Shaping a nanobody against a HicA toxin

A methionine set in a loop stands out on one face of a bacterial addiction module toxin of the HicA family, the target in this example. It shares that face with helices rich in alanine and glutamate and with strands bearing aromatic side chains. Every structure and every change in binding described here comes from computation, and nothing has been measured.

Target sequence: MSQRLPALNAREVERALAALGFEFHHQEGSHAVYKRAMDGKRIVVAKHGARSIPRGTLRAIIRQTGAPVEEFIANAR

Starting nanobody: QVQLVESGGGLVQAGGSLRLSCAASGFTVSSNSMRWYRQAPGKEREWVAAIIAKDGSTYYADSVKGRFTISRDNAKNTVYLQMNSLKPEDTAVYYCNVIIVLGPRRGKGYWGQGTQVTVSA

Predicted starting complex, target first:
């Protein structure tokens, strides 16, 4: 079975990023840029109100963190 | 001040076991998710295991699943990594890590000094 991702909004993604060591760096229009000092990784989160982040975009964000999907989801909630 | 001190590393034969400890101060392990990483010579530091503060859920890299167990002892403010069925490719310096959430958009990582694990064939 393919892996199922829950629907997460930008706030939930940002919570998981903070729990994984990312810090808000700056805003580029509707896009928030996060950086993690320990490995220099950079993640961009587009904000469109309370809407869920598209599943493909969410999968890419999780991959960029290097965290297991389950850990990311646990930190988002 | 936040401090992490790893111990328990050493030389072990393939198939053997070790238990690493990470003594924490300046924060509580019950309130902060804890992680183990490792770094082999000439390689990037890689994530090994995590224990989530909120519910104690544990997660592992595919390469160690079924062999390693992360746990914590909140009374001793200490995190452990039980490493069983060790292989030569597990040879690395093992680091304890905590991410302290300082605000809704800010996490800050802290590391211990590391403890060497060497697995001989």
């Amino acid at each position: 079975m393919s892996q199922r991702l829950p629907a997460l909004n930008a706030r939930e993604v940002e919570r998981a990023l903070a729990a994984l060591g990312f810090e808000f760096h700056h805003q580029e229009g509707s896009h928030a840029v996060y950086k993690r000092a320990m490995d220099g990784k950079r993640i961009v989160v587009a904000k469109h109100g309370a809407r869920s982040i598209p599943r493909g975009t969410l999968r890419a964000i999780i991959r960029q963190t290097g965290a297991p999907v389950e850990e990311f989801i646990a930190n988002a909630r | 001040q936040v401090q992490l001190v790893e111990s328990g590393g050493g030389l072990v034969q393939a198939g053997g076991s070790l238990r690493l400890s990470c003594a924490a101060s300046g924060f509580t392990v019950s309130s902060n998710s804890m992680r183990w990483y490792r770094q082999a010579p000439g390689k990037e530091r890689e994530w090994v295991a995590a224990i989530i503060a909120k519910d104690g859920s544990t997660y592992y890299a595919d390469s160690v699943k079924g062999r390693f167990t992360i746990s914590r002892d909140n009374a001793k403010n200490t995190v452990y990594l039980q490493m069983n069925s060790l292989k030569p490719e597990d040879t690395a310096v093992y680091y304890c890590n905590v991410i302290i959430v300082l605000g809704p958009r800010r996490g800050k990582g802290y590391w211990g000094q590391g403890t060497q694990v060497t697995v001989s064939a």

Residues are numbered sequentially along each chain, without an antibody numbering scheme. At the start, the binder's CDR3 loop lies across target Ala18 to Gly21 and forms backbone hydrogen bonds with target Phe22 and Phe24. Binder Arg35, Ile52 and Tyr59 gather around target Glu71, while framework Trp47 and Trp111 meet target Pro68 and Met38, respectively. Each trial alters the current lead, the best design so far, and a swap is kept only if it improves the prediction.

Trial 1 makes the swap Y59W in CDR2, and the complex is predicted to be less stable. Tryptophan rests against target Glu70 and Glu71 just as tyrosine does, so the contacts do not explain the loss.

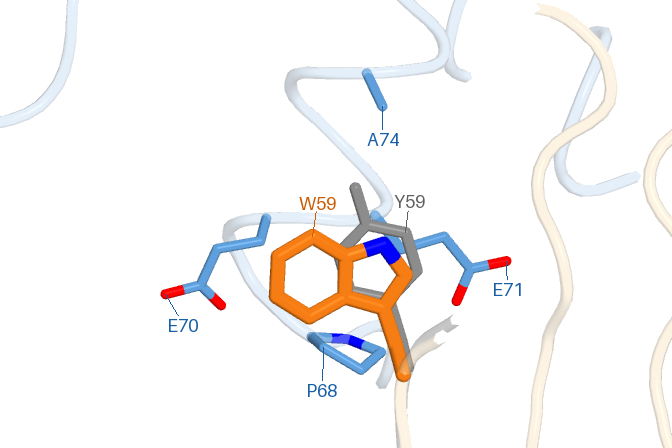
Y59W, with the old side chain in gray, the new one in orange, and target Pro68, Glu70, Glu71 and Ala74 in blue. Dashes in these pictures mark polar contacts in a single prediction; some don't hold up in repeat predictions, and the text doesn't count them.

In trial 2, I52L in CDR2 confers better predicted binding than the current lead has. Isoleucine leans on target Glu71, whereas leucine only grazes Glu71, Ala74 and Asn75. Moving the side chain's branch away from the backbone may ease the fit against this helix. The swap is kept.

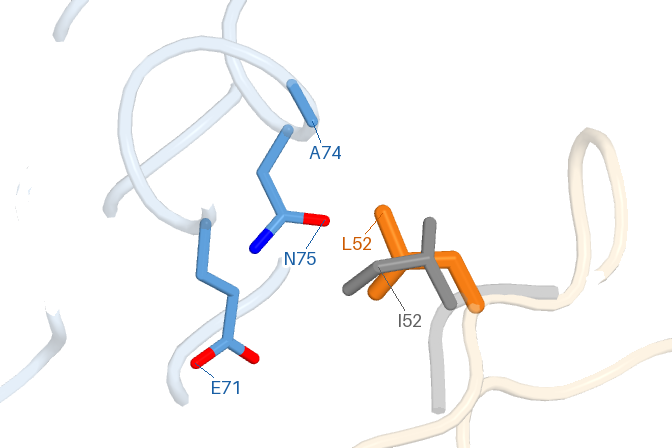
I52L beside target Glu71, Ala74 and Asn75.

With L52F in trial 3, the nanobody is expected to bind far less strongly. Leucine's light contacts give way to a complex that cannot be modelled reliably. A rigid ring may be too bulky beside the target helix.

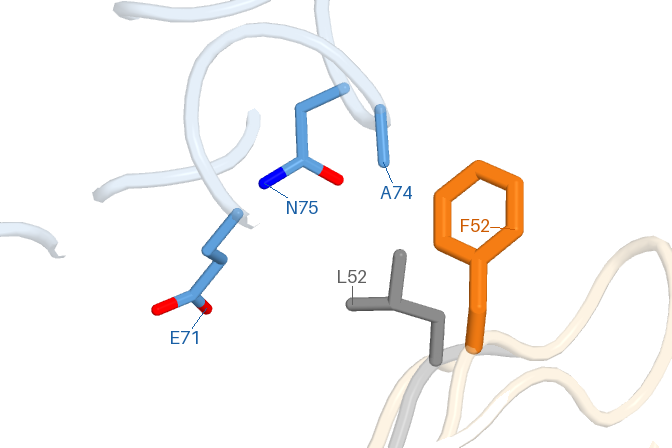
L52F beside target Glu71, Ala74 and Asn75.

Trial 4 brings P104G into CDR3, and the modelled complex becomes much less stable. Proline only brushes target Glu14, Arg15 and Ala18, yet the glycine variant has no dependable placement. Proline restricts a backbone and glycine frees it, so this residue probably serves to hold the loop in shape.

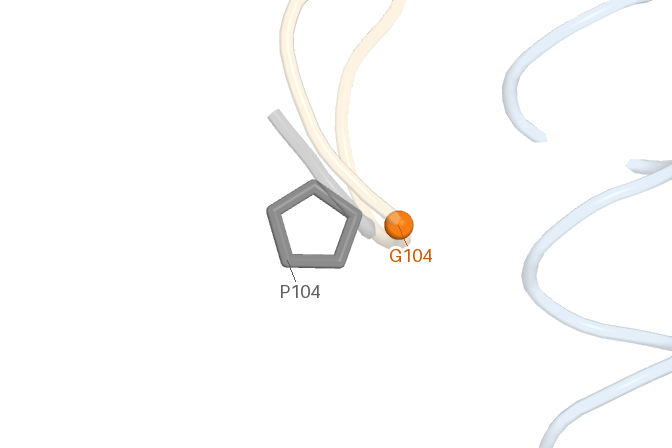
P104G, with no target residue near enough to be drawn.

In trial 5, L52Y greatly diminishes predicted binding relative to the current lead. Tyrosine presses on target Ala74 and Asn75, which leucine only skims, and hydrogen bonds to the Ala74 backbone. However, binder Arg35 loses its bond to the backbone of target Ala19. The ring may win local contacts by displacing another part of the interface.

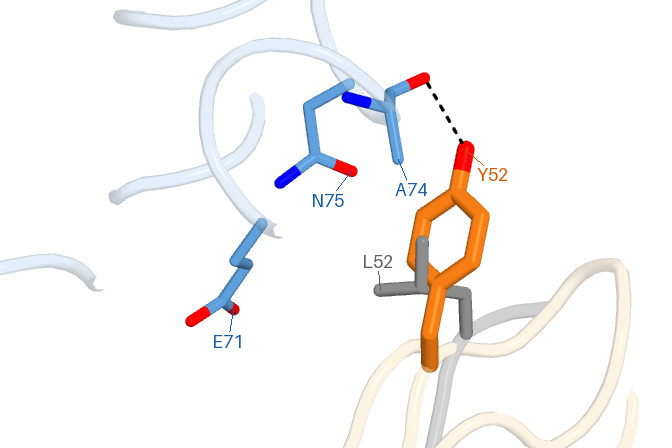
L52Y with target Glu71, Ala74 and Asn75.

Given both L52F and G107S in trial 6, the binder is predicted to hold the target far less strongly. No trustworthy structure shows what becomes of the backbone bond between CDR3 Gly107 and target Phe22. Since L52F is very damaging alone, the serine's effect cannot be judged.

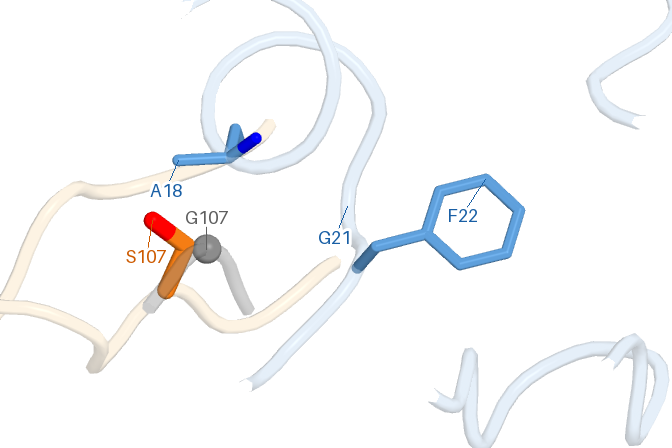
G107S, with the variant laid onto the earlier design's pose, near target Ala18, Gly21 and Phe22.

When CDR3 acquires R106Y in trial 7, the complex is computed to be less stable. Tyrosine still lies against target Glu23 but cannot replace arginine's salt bridge to it, and binder Gly107 loses its bond to target Phe22. This acidic strand residue appears to favor a positive partner.

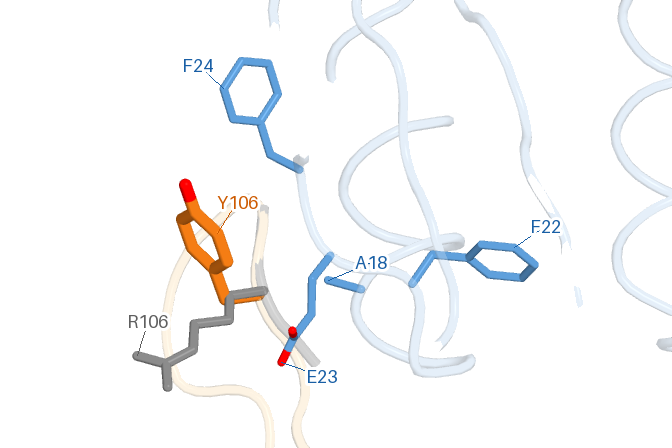
R106Y among target Ala18, Phe22, Glu23 and Phe24.

In trial 8, the neighboring swap R105L confers much weaker predicted binding. In the current lead, Arg105 contacts target Glu14, Phe24 and Tyr34, with a salt bridge to the first, a backbone hydrogen bond to the second and a hydrogen bond to the third. Leucine retains only contact with Glu14. Binder Arg106 also lets go of target Glu23, and binder Val101 of target Ala18. Removing a positive charge near target Lys47 and gaining contact between binder Tyr59 and target Ala74 do not compensate, which suggests that Arg105 anchors the loop.

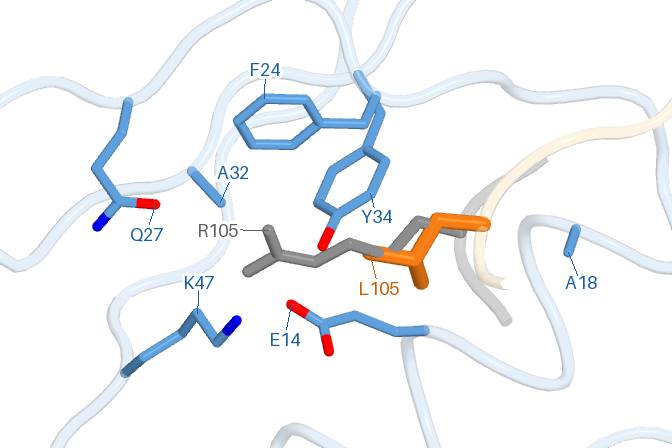
R105L with target residues including Glu14, Phe24, Tyr34 and Lys47.

If CDR3 carries V101T, as in trial 9, the nanobody is expected to bind less strongly. Valine sits against target Ala18, while threonine makes only glancing contact with Ala18 and Ala19. The two are similar in shape, so the likely cost is offering a hydroxyl to a nonpolar patch.

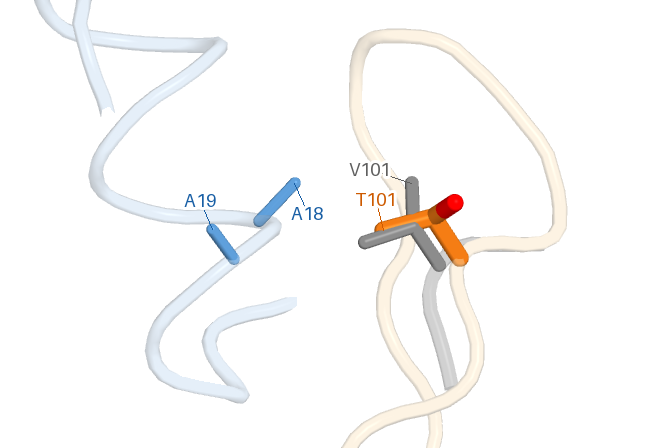
V101T next to target Ala18 and Ala19.

Trial 10 reverses a CDR2 charge with K54E, and the predicted complex is less stable. Lysine donates a hydrogen bond to the backbone of Arg77, the target's last residue. Glutamate cannot do so and finds no lasting partner, a loss that new contact between binder Tyr37 and target Met38 apparently fails to offset.

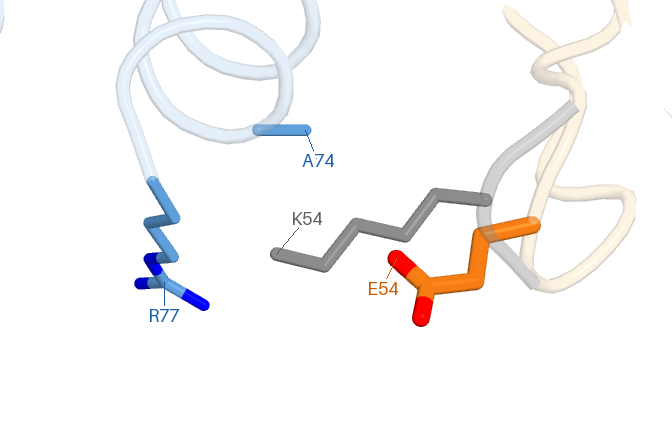
K54E with target Ala74 and Arg77.

In trial 11, R105L and G107M together sharply diminish predicted binding. Both original residues bond to the target backbone, at Phe24 and Phe22 respectively, and the variant cannot be placed with any certainty. R105L is very costly by itself, so methionine's share is unknown.

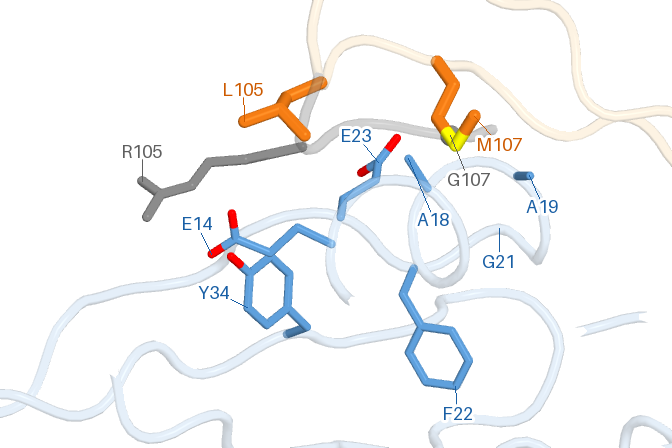
R105L and G107M near target Glu14, Ala18, Phe22, Glu23 and Tyr34.

With G107T alone in trial 12, the binder is predicted to attach less strongly. Threonine gains contact with target Ala18 but gives up glycine's backbone bond to Phe22. Binder Arg105 also loses its hydrogen bonds to target Phe24 and Tyr34, and binder Val101 leaves target Ala18. A side chain here probably holds the two backbones apart.

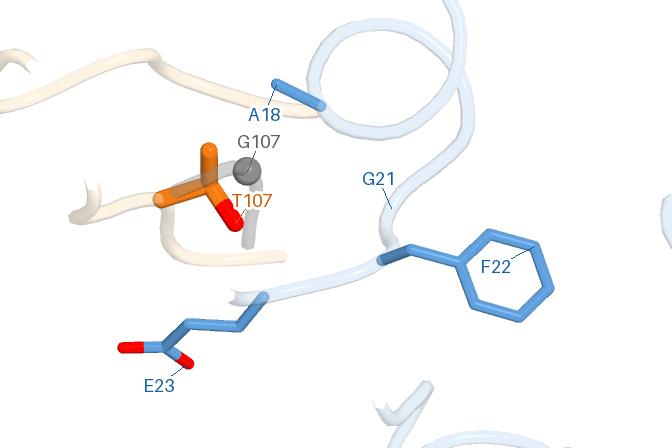
G107T beside target Ala18, Gly21, Phe22 and Glu23.

Trial 13 combines S33N in CDR1 with Y59F in CDR2, and the modelled complex is more stable. Asparagine hydrogen bonds to target Asn75, where serine had no consistent contact. Phenylalanine keeps tyrosine's contacts with target Glu70 and Glu71 and adds Ala74. Binder Leu52 settles against target Asn75 and binder Lys54 bonds to the backbone of target Ala74, although binder Arg35 loses its bond to target Ala19. The fit along the helix seems closer, but neither swap can be credited alone. Both are carried forward.

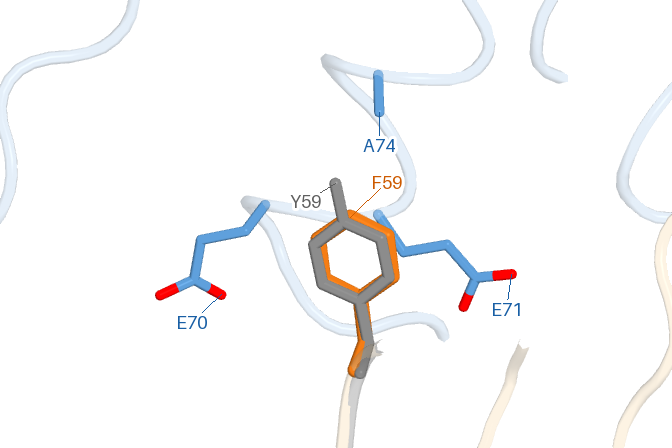
Y59F beside target Glu70, Glu71 and Ala74.

Judged against this new lead, N32G in trial 14 improves predicted binding. Neither residue at this CDR1 position holds a contact with the target. Next door, however, binder Asn33 moves its hydrogen bond from target Asn75 to the backbone of target Ala19, which binder Val101 now also touches. Glycine may let the loop adopt a more suitable shape, and it is kept.

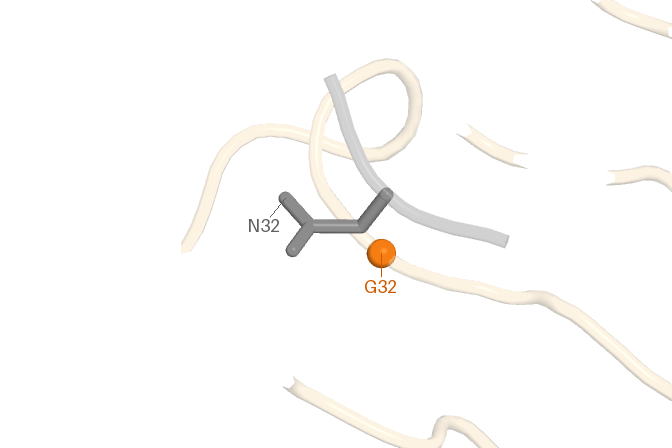
N32G, with no target residue close enough to be shown.

With F59G in trial 15, the nanobody is expected to bind far less strongly. The ring that covered target Glu70, Glu71 and Ala74 is gone, and no reliable bound arrangement emerges. That packing is probably a main support of the interface, although added backbone flexibility could also matter.

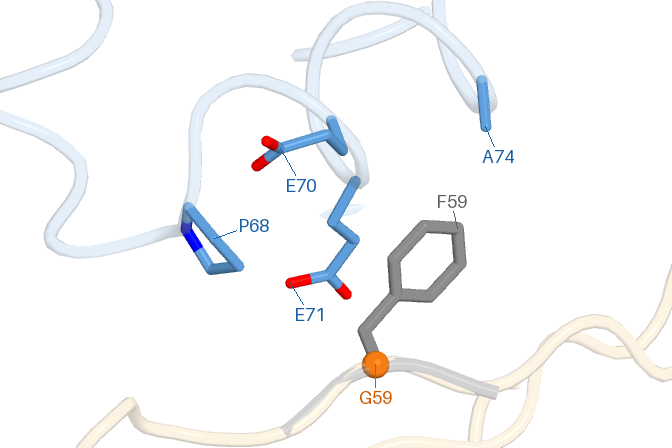
F59G, with the variant laid onto the earlier design's pose, near target Pro68, Glu70, Glu71 and Ala74.

When CDR1 acquires S31K in trial 16, the complex is predicted to be about as stable as before. Neither serine nor lysine engages the target consistently, so the added charge seems to have no partner. The current lead retains serine.

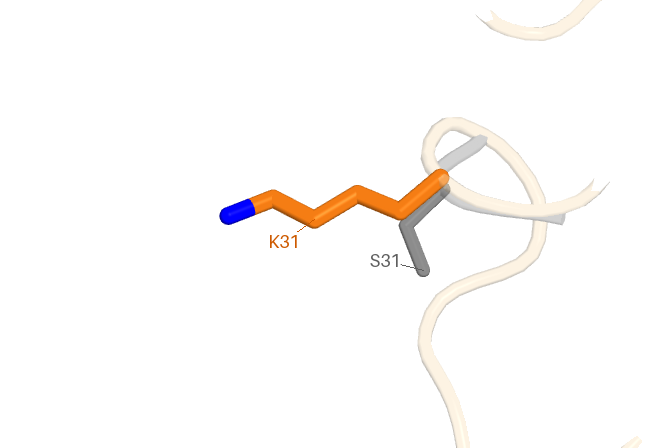
S31K, with no target residue within drawing range.

In trial 17, F59L confers diminished binding in the model. Leucine preserves the contacts with target Glu70 and Glu71 but misses Ala74. Binder Asn33 loses its bond to target Ala19, and binder Leu52 its contact with target Asn75. A smaller hydrophobic side chain appears to do only part of the ring's job.

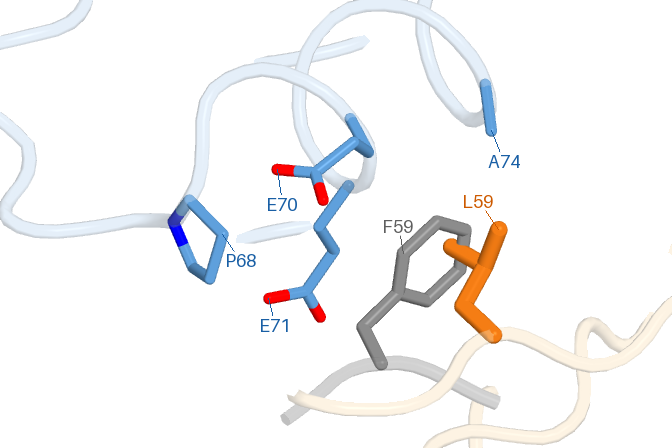
F59L with target Pro68, Glu70, Glu71 and Ala74.

If the binder takes N33Y, as in trial 18, it is predicted to bind much less strongly. Tyrosine trades asparagine's bond to the target Ala19 backbone for packing and hydrogen bonds with target Glu71 and Asn75. Meanwhile, binder Leu52 and Val101 lose contact with target Asn75 and Ala19, respectively. As at binder position 52, a large ring seems to make its contacts at the expense of others.

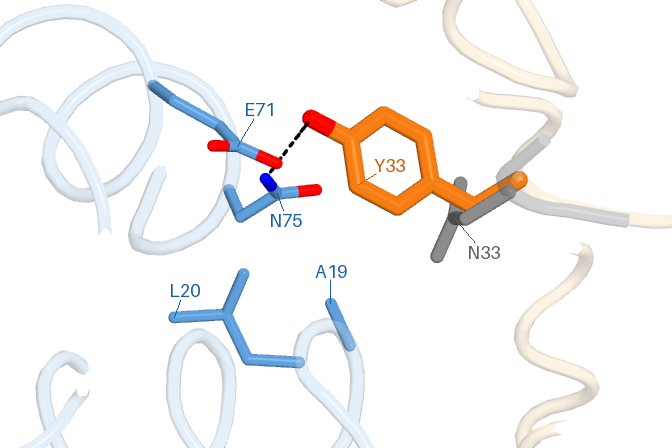
N33Y among target Ala19, Leu20, Glu71 and Asn75.

Trial 19 places N97V at the base of CDR3, and the computed complex is more stable. Asparagine scarcely reaches target Met38, whereas valine nestles against it, and binder Trp111 gains a hydrogen bond to that methionine's backbone. A nonpolar neighbor plausibly suits methionine better than an amide does. The swap is kept.

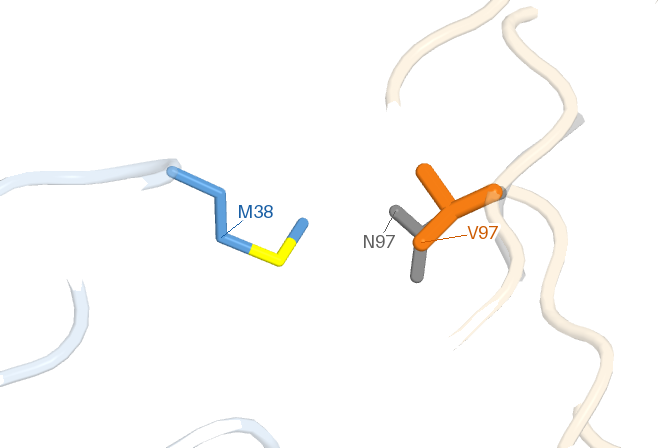
N97V next to target Met38.

The best design overall carries N32G, S33N, I52L, Y59F and N97V. It is predicted to bind far better than the starting nanobody, and its interface is modelled with confidence.

Final nanobody: QVQLVESGGGLVQAGGSLRLSCAASGFTVSSGNMRWYRQAPGKEREWVAAILAKDGSTFYADSVKGRFTISRDNAKNTVYLQMNSLKPEDTAVYYCVVIIVLGPRRGKGYWGQGTQVTVSA

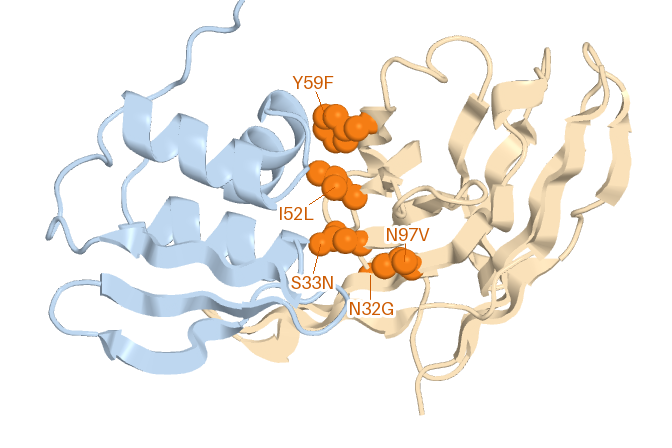
The whole final complex, with the target in pale blue, the binder in pale orange and the side chains that differ from the start as orange spheres.

Against this target, the predictions favor a CDR3 that pairs with the backbone of target Phe22 and Phe24. That calls for arginines at binder positions 105 and 106 to meet target Glu14 and Glu23, flanked by Pro104 and Gly107. Nonpolar target surfaces are best met by nonpolar side chains: binder Val101 over target Ala18 and Ala19, binder Ile99 over target Leu20 and Gly21, and binder Val97 and Trp111 at target Met38.

Along the target stretch from Pro68 to Arg77, the favored binder keeps Trp47 and the Arg35 salt bridge, with phenylalanine at 59, leucine at 52 and a hydrogen-bonding lysine at 54. In CDR1, it has Gly32 beside an Asn33 that reaches the target backbone. The predictions argue against rings at binder positions 33 and 52, enlarging or shrinking the ring at 59, a hydroxyl at 101, glycine at 104, added bulk at 107, and loss of the positive side chains at 54, 105 and 106. Above all, they favor a fit that keeps CDR3 seated over extra contacts at any single residue.